A tryptophan sits on a helix of our target, a thioesterase from Spongiibacteraceae, with its broad indole ring close to a glutamine and a small alanine. Beside that helix runs a β-strand, and together they formed the site for a 63-residue minibinder. Every structure and binding outcome you will meet here was predicted by computer, and none was measured.

Here is the target: MATHWDYPQPFIITVAVDDQHIDELGHTNNRIYNDWCEQAAWAHSTELGLTGKDYREMKIAMAIHEANYHYLAPSFVGDNISVATWLTGCDGRLTMQRSFQMINNSTGQCLFRGSWQLVCINLSTNKPSRMPAAFIETYVPAVVV

And here is the starting binder: MRILEEEIKDLEEVRKRYPGVYKANIYQDEYGDYIAMLFKKNSAEILPAKNSLEKLKKKIKGE

Predicted structure:
Amino acid sequence: MATHWDYPQPFIITVAVDDQHIDELGHTNNRIYNDWCEQAAWAHSTELGLTGKDYREMKIAMAIHEANYHYLAPSFVGDNISVATWLTGCDGRLTMQRSFQMINNSTGQCLFRGSWQLVCINLSTNKPSRMPAAFIETYVPAVVV
Amino acid sequence: MRILEEEIKDLEEVRKRYPGVYKANIYQDEYGDYIAMLFKKNSAEILPAKNSLEKLKKKIKGE
Repeated sequence: MATHWDYPQPFIITVAVDDQHIDELGHTNNRIYNDWCEQAAWAHSTELGLTGKDYREMKIAMAIHEANYHYLAPSFVGDNISVATWLTGCDGRLTMQRSFQMINNSTGQCLFRGSWQLVCINLSTNKPSRMPAAFIETYVPAVVV
Repeated sequence: MRILEEEIKDLEEVRKRYPGVYKANIYQDEYGDYIAMLFKKNSAEILPAKNSLEKLKKKIKGE
């Protein structure tokens, strides 16, 4: 079955909805989609070569400054979800953009779109900081647009 | 932020159940829960386990 992703070359994680994800309305709690965004971003960055350990050791991180989330359709226990993510911009200095799209593999339906504006932060001061060479070399080539 | 708990070295066992995996890492979050990330080309499979590292290892390794 053909899947319609917004951008080429997605990094995709697969997740399953289980009972613990369900809210009082009987479908996946919206907070779970947010957590999947974070899992996808973390997995993608790890595959590219920069991990949370690297962030901690360098005391520098790409941190979320702004997030936009659009919950487009529900999901239910037993659904299998493809969570796609892309780097959609990186200025090589201070900011990076990440986009997300989730498709329910059980139904073919797009469930979610999201985006992050990320800023490079010194973790000791919580103030903006220039990207070190390792970030530039890792993230700039991975931008898809 | 999740902390790396273990890098699985025996990928041949992992590939019995998950073909194409080239890296398999187990992380623990701040609540004590584990997840495994099974990396393939341009993708990963996420397998959670609640407070049971042994259960998670069993899921990712073939018999």

The binder's fourth strand paired with the target's strand, with backbone hydrogen bonds from binder N42, A44 and I46 to target I12 and T14. From the third strand, binder M37 and F39 lay against the helix around target A43. Replacements were always in the binder, and each mutant was compared with the best design so far, which I'll call the parent.

We began with K23->S and F39->V, and the prediction for that pair was unfavorable. Binder K23, on the second strand, had only grazed target T46, while binder F39 had covered target A43 and T46. The mutant could not be placed reliably. Valine may be too short to cover that patch, though the two replacements were not separated.

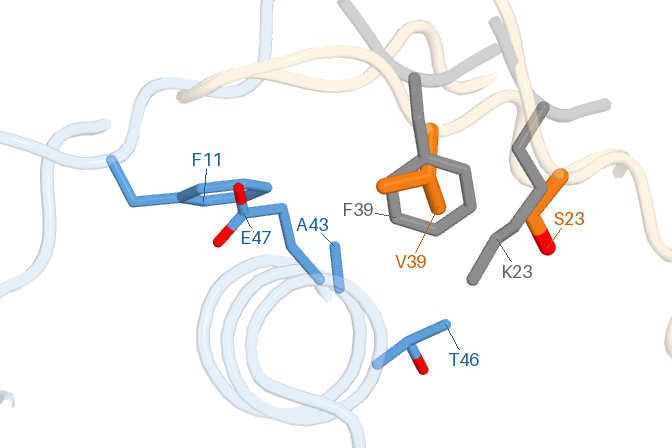
F39->V and K23->S near target F11, A43, T46 and E47, with old side chains gray, new ones orange and target residues blue. The close-ups each come from a single predicted structure, whose polar contacts are dashed; some don't hold up in repeat predictions, and the text doesn't count them.

With E45->D, I46->F and K50->R, all on the fourth strand, the binder plausibly bound far worse, and no trustworthy pose emerged. In the parent, E45 had brushed target T14, I46 had nestled against target I13 and V15, and K50 had hydrogen-bonded to target Q20. A rigid ring may not fit where isoleucine did, but any of the three could have contributed.

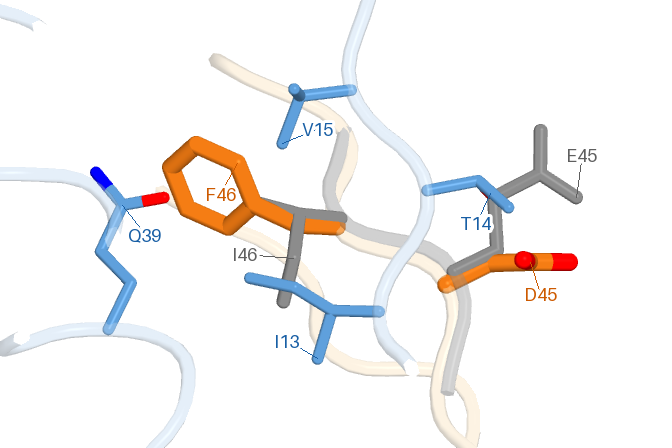
I46->F and E45->D, laid onto the parent's pose, beside target I13, T14, V15 and Q39.

R2->F, V14->I and P48->Y together seemed to enhance predicted affinity. In the binder's N-terminal loop, arginine had touched target Q39, and phenylalanine now reached the tryptophan, target W42, as well, a natural partner for an aromatic ring. Binder position 14, in the first helix, had no lasting contact either way. On the fourth strand, where proline had not engaged the target, Y48 skimmed target D18 and Q20. We can't divide the credit, and all three went into the new parent.

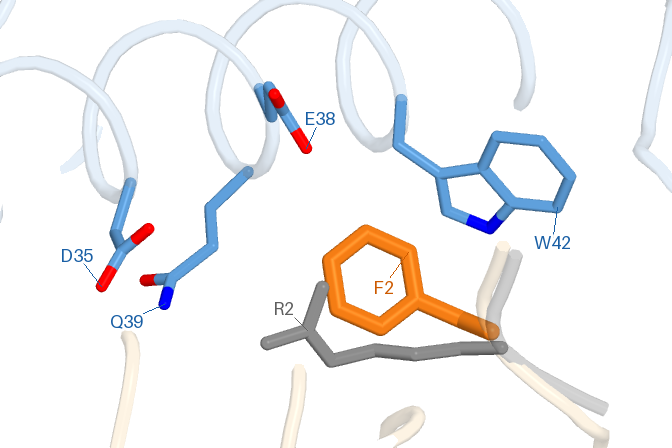
R2->F beside target D35, E38, Q39 and W42.

F39->W, on its own, came out as strongly affinity-lowering in the computation. The phenylalanine had rested on target A43 and T46, and with tryptophan there was no dependable pose. I would infer that this patch has too little room for a double ring.

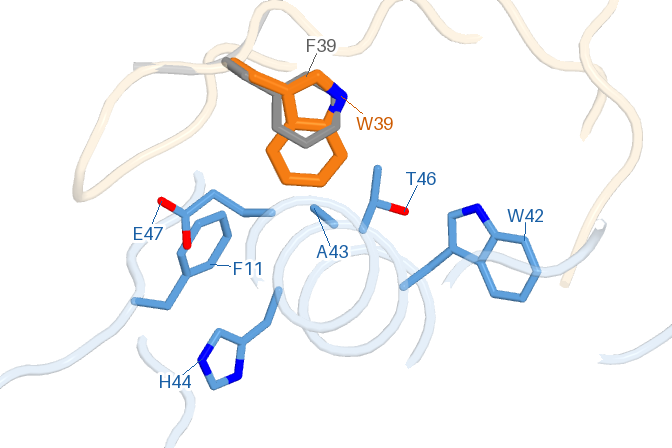
F39->W, laid onto the parent's pose, near target F11, W42, A43, T46 and E47.

Computationally, the binder carrying A49->G bound far more favorably than the parent. Neither alanine nor glycine at this fourth-strand position held a contact with the target, so look next door. Binder Y48 now lay against target V15 and hydrogen-bonded to target W36 and Q39. Glycine allows backbone angles that other residues resist, and that freedom probably let the tyrosine settle in. This mutant became the parent.

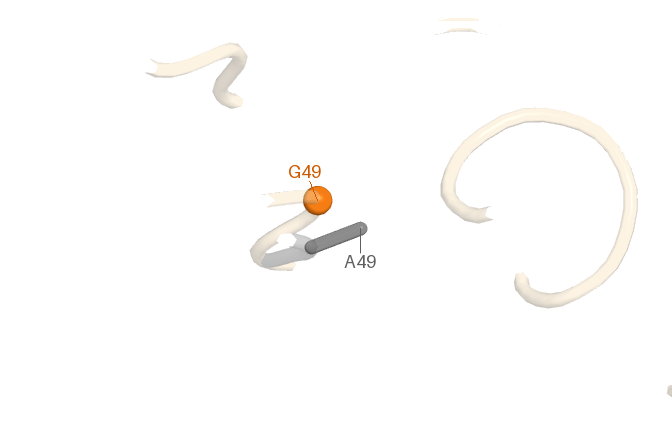
A49->G, with no target residue close enough to be drawn.

The mutant with S43->W and I46->R was predicted to lose a great deal of affinity. Along the pairing strand, the tryptophan kept serine's contact with target I12 and added T14. The arginine kept the backbone bond to target T14 and the contact with V15, and gained a hydrogen bond to Q39, but gave up I13. Meanwhile, binder Y48 lost target V15 and W36. The new contacts apparently did not make up for a dislodged tyrosine and a charge in a greasy spot.

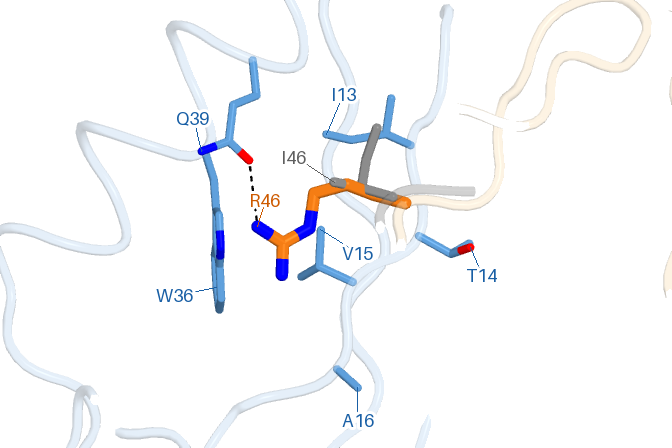
I46->R among target I13, T14, V15, W36 and Q39.

For F2->R, Y31->K and K61->L, the prediction was essentially no effect, and the parent stayed. Arginine at binder position 2 still met target W42, although it let go of Q39, and binder Y27 now leaned on W42 too. Position 31, in a binder loop, and position 61, in the second helix, had no persistent contacts before or after. Arginine can also lie against an indole, so phenylalanine may not have been essential here.

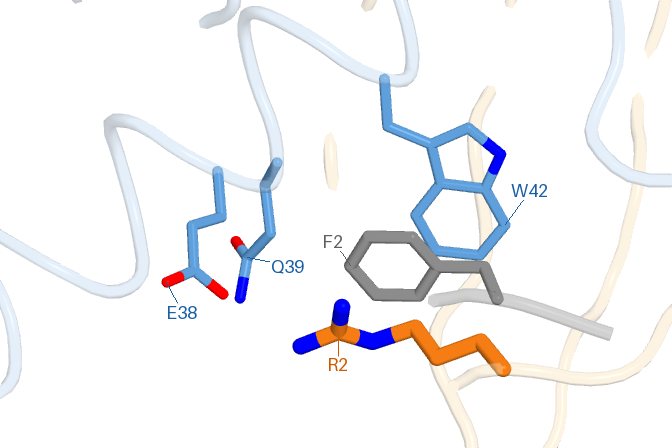
F2->R beside target E38, Q39 and W42.

With Y48->W and K50->E in place, modelled binding was much weaker. Binder Y48 had fitted against target V15, H21 and Q39, hydrogen-bonding to W36 and Q39. Tryptophan kept H21 but otherwise lay against target D18 and Q20, without those bonds. Glutamate at binder position 50 retained lysine's contact with target Q20 and added a hydrogen bond. The lost tyrosine interactions were the likelier cause, though the charge reversal may have mattered.

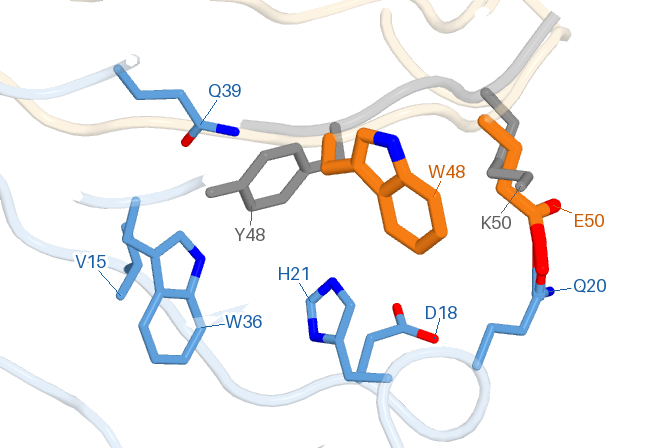
Y48->W and K50->E near target V15, D18, Q20, H21, W36 and Q39.

Y48->F alone seemed to diminish predicted affinity sharply. All it removed was a hydroxyl, yet the hydrogen bonds to target W36 and Q39 vanished and the ring only skirted target D18, Q20 and H21. Binder M1 also lost target W42. Taken with the tryptophan mutant, this suggested that the hydroxyl held the ring in place.

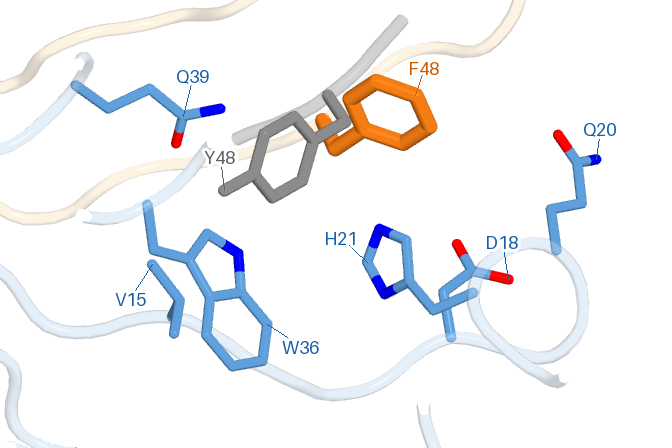
Y48->F near target V15, D18, Q20, H21, W36 and Q39.

Y27->W was computed to be strongly affinity-lowering. This second-strand tyrosine had made only glancing contact with target W42 and T46, and the tryptophan held no contact at all. Binder E45 also slipped off target T14. Such small changes don't really explain so large a drop.

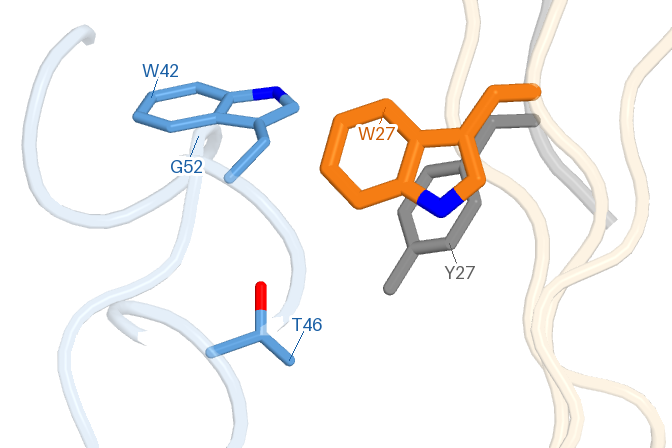
Y27->W near target W42, T46 and G52.

In the model, the binder carrying Y27->H, F39->H and K50->L compared very unfavorably with the parent. Binder H27 lost the tyrosine's light touch, while H39 still met target A43 and T46, and L50 still met target Q20. Elsewhere, binder E5 gained a salt bridge to target R56 and binder Y22 a hydrogen bond to target E47, but binder F2, S43 and E45 lost contacts. Polar histidine may cover the helix less well than phenylalanine, although this mutant couldn't isolate that.

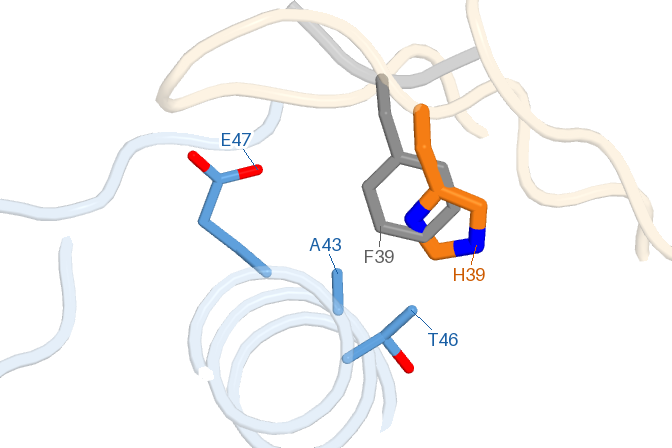
F39->H beside target A43, T46 and E47.

The mutant with K40->R and K61->L was expected to gain affinity. On the third strand, where lysine had no regular partner, arginine just reached target E47, while binder position 61 still made no lasting contact. Attraction to that glutamate is plausible, but the contacts explain little. K61->L had appeared in a neutral mutant, which hints at the arginine without proving it. Both were carried into the new parent.

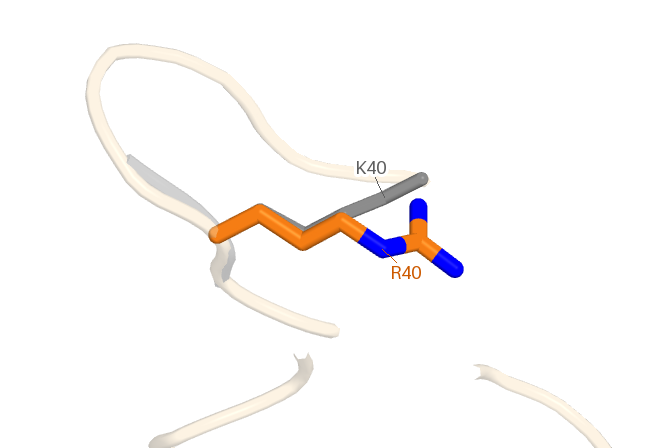
K40->R, with no target residue close enough to be drawn.

For F2->Y, Y31->M and A44->Y, the prediction was very unfavorable, with no reliable placement. In the parent, F2 had spanned target E38, Q39 and W42, Y31 had grazed target R31, and A44 had made backbone hydrogen bonds to target I12 and T14. A large ring in the middle of the pairing strand could have pushed the backbones apart, though it was not tested alone.

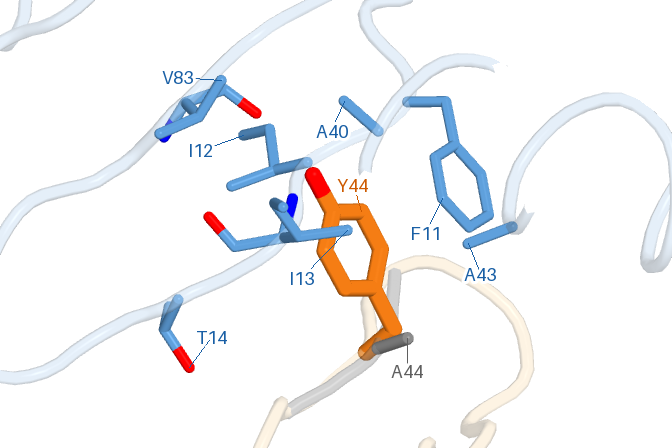
A44->Y, laid onto the parent's pose, among target F11, I12, I13, T14, A40 and A43.

With Y22->K and A44->T, the binder plausibly bound far worse, and again its position was uncertain. Binder Y22, on the second strand, had only brushed target E47, whereas A44 had been central to the strand pairing. Threonine ordinarily suits strands, so I suspect that even its small branch was too much there. That fits the tyrosine result, but both came with other replacements.

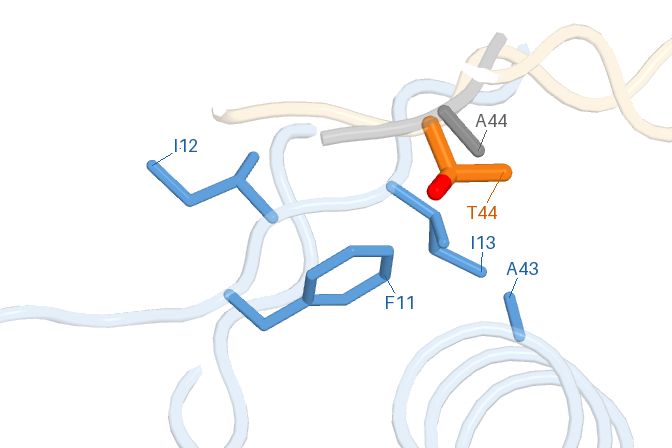
A44->T, laid onto the parent's pose, beside target F11, I12, I13 and A43.

Y27->H, M37->Q and E45->Q seemed to diminish computed affinity greatly. Binder Y27 had by now been resting on target W42, and histidine merely grazed Q39. Binder M37 had lain across target Q39, W42 and A43, and glutamine made only faint contact with them. Binder position 45 stayed marginal against target T14, while binder M1 lost W42 and F2 lost target E38. More polar side chains apparently loosened the cover over the helix.

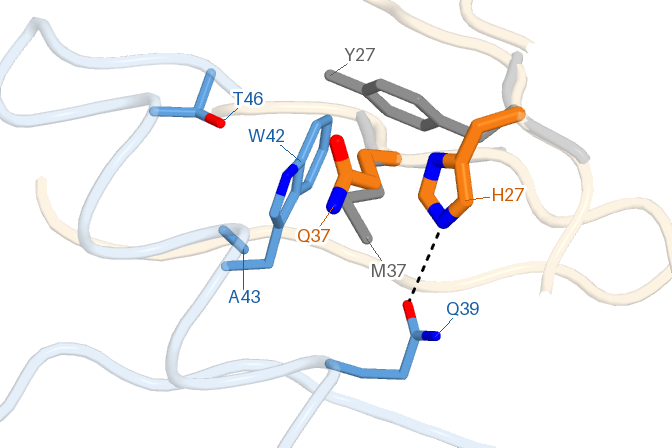
M37->Q and Y27->H facing target Q39, W42, A43 and T46.

Y22->W with M37->G was affinity-lowering in the prediction. Tryptophan skimmed target E47 just as tyrosine had, but glycine gave up all of methionine's contacts with the helix. Binder M1 also lost target W42, and binder N42 lost its backbone hydrogen bond to target E47. As with glutamine, the likely cost was the missing nonpolar surface at binder position 37.

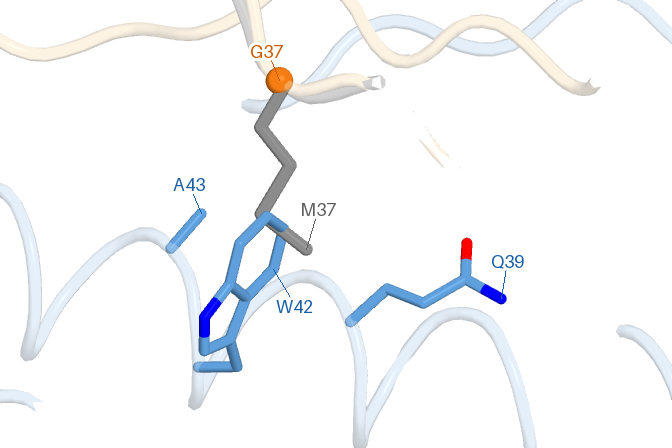
M37->G facing target Q39, W42 and A43.

Computationally, the binder carrying I35->Y and F39->Y, both on the third strand, bound less well than the parent. Binder Y35 touched target Q39 as isoleucine had. Binder Y39 kept target A43 and T46, added F11, and hydrogen-bonded to the backbone of A43. Other contacts were reshuffled, with some gains, but binder F2 lost target E38 and Q39, and binder M37 lost Q39. The added hydrogen bond may have come at the expense of the surrounding fit.

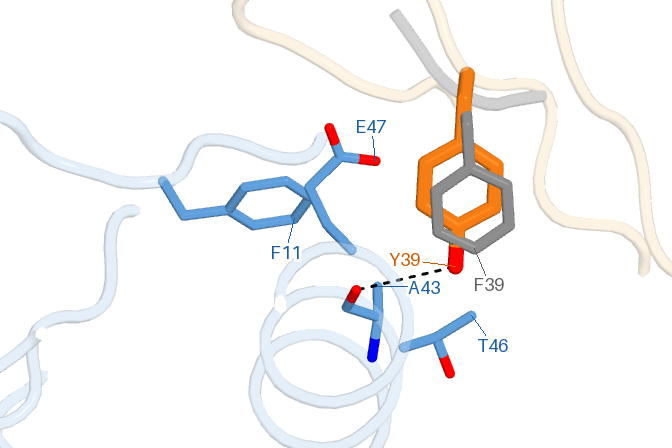
F39->Y beside target F11, A43, T46 and E47.

The mutant with Y22->K and S43->D was predicted to lose much of its affinity. Lysine turned a faint contact with target E47 into a salt bridge, and aspartate touched target I12 as serine had. However, binder N42 lost its backbone hydrogen bonds to both target I12 and E47. Aspartate is a poor strand former and may have frayed that end of the pairing, and the salt bridge did not rescue it.

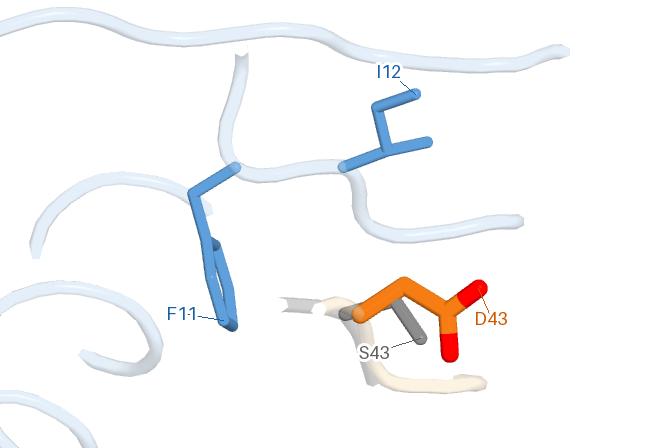
S43->D beside target F11 and I12.

So the best design carried R2->F, V14->I, K40->R, P48->Y, A49->G and K61->L. It was predicted to bind far better than the starting binder, with a confidently modelled interface.

Here is its sequence: MFILEEEIKDLEEIRKRYPGVYKANIYQDEYGDYIAMLFRKNSAEILYGKNSLEKLKKKILGE

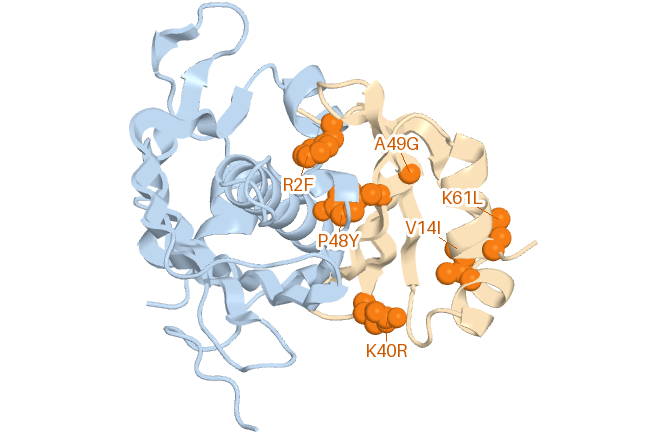
The whole final complex, with the target pale blue, the binder pale orange and side chains that differ from the start as orange spheres.

What did this target want? The predictions favored unbroken backbone pairing from binder N42, A44 and I46 to target I12 and T14, with serine at binder position 43, a small alanine at 44 and an aliphatic isoleucine at 46. Mutants with bulk or charge at those three positions fared badly, though always alongside other replacements. The clearest preference was for binder Y48, its hydroxyl reaching target W36 and Q39, with glycine beside it at 49.

Over the target's helix, the predictions favored largely nonpolar cover: binder F39 on target A43 and T46, and binder M37, Y27 and F2 around target W42. Binder position 2 appeared to tolerate arginine, and arginine at binder position 40 may have helped near target E47. They argued against tryptophan at binder positions 27 and 39, against removing the hydroxyl of Y48, and against accepting a new hydrogen bond or salt bridge at the cost of the existing fit.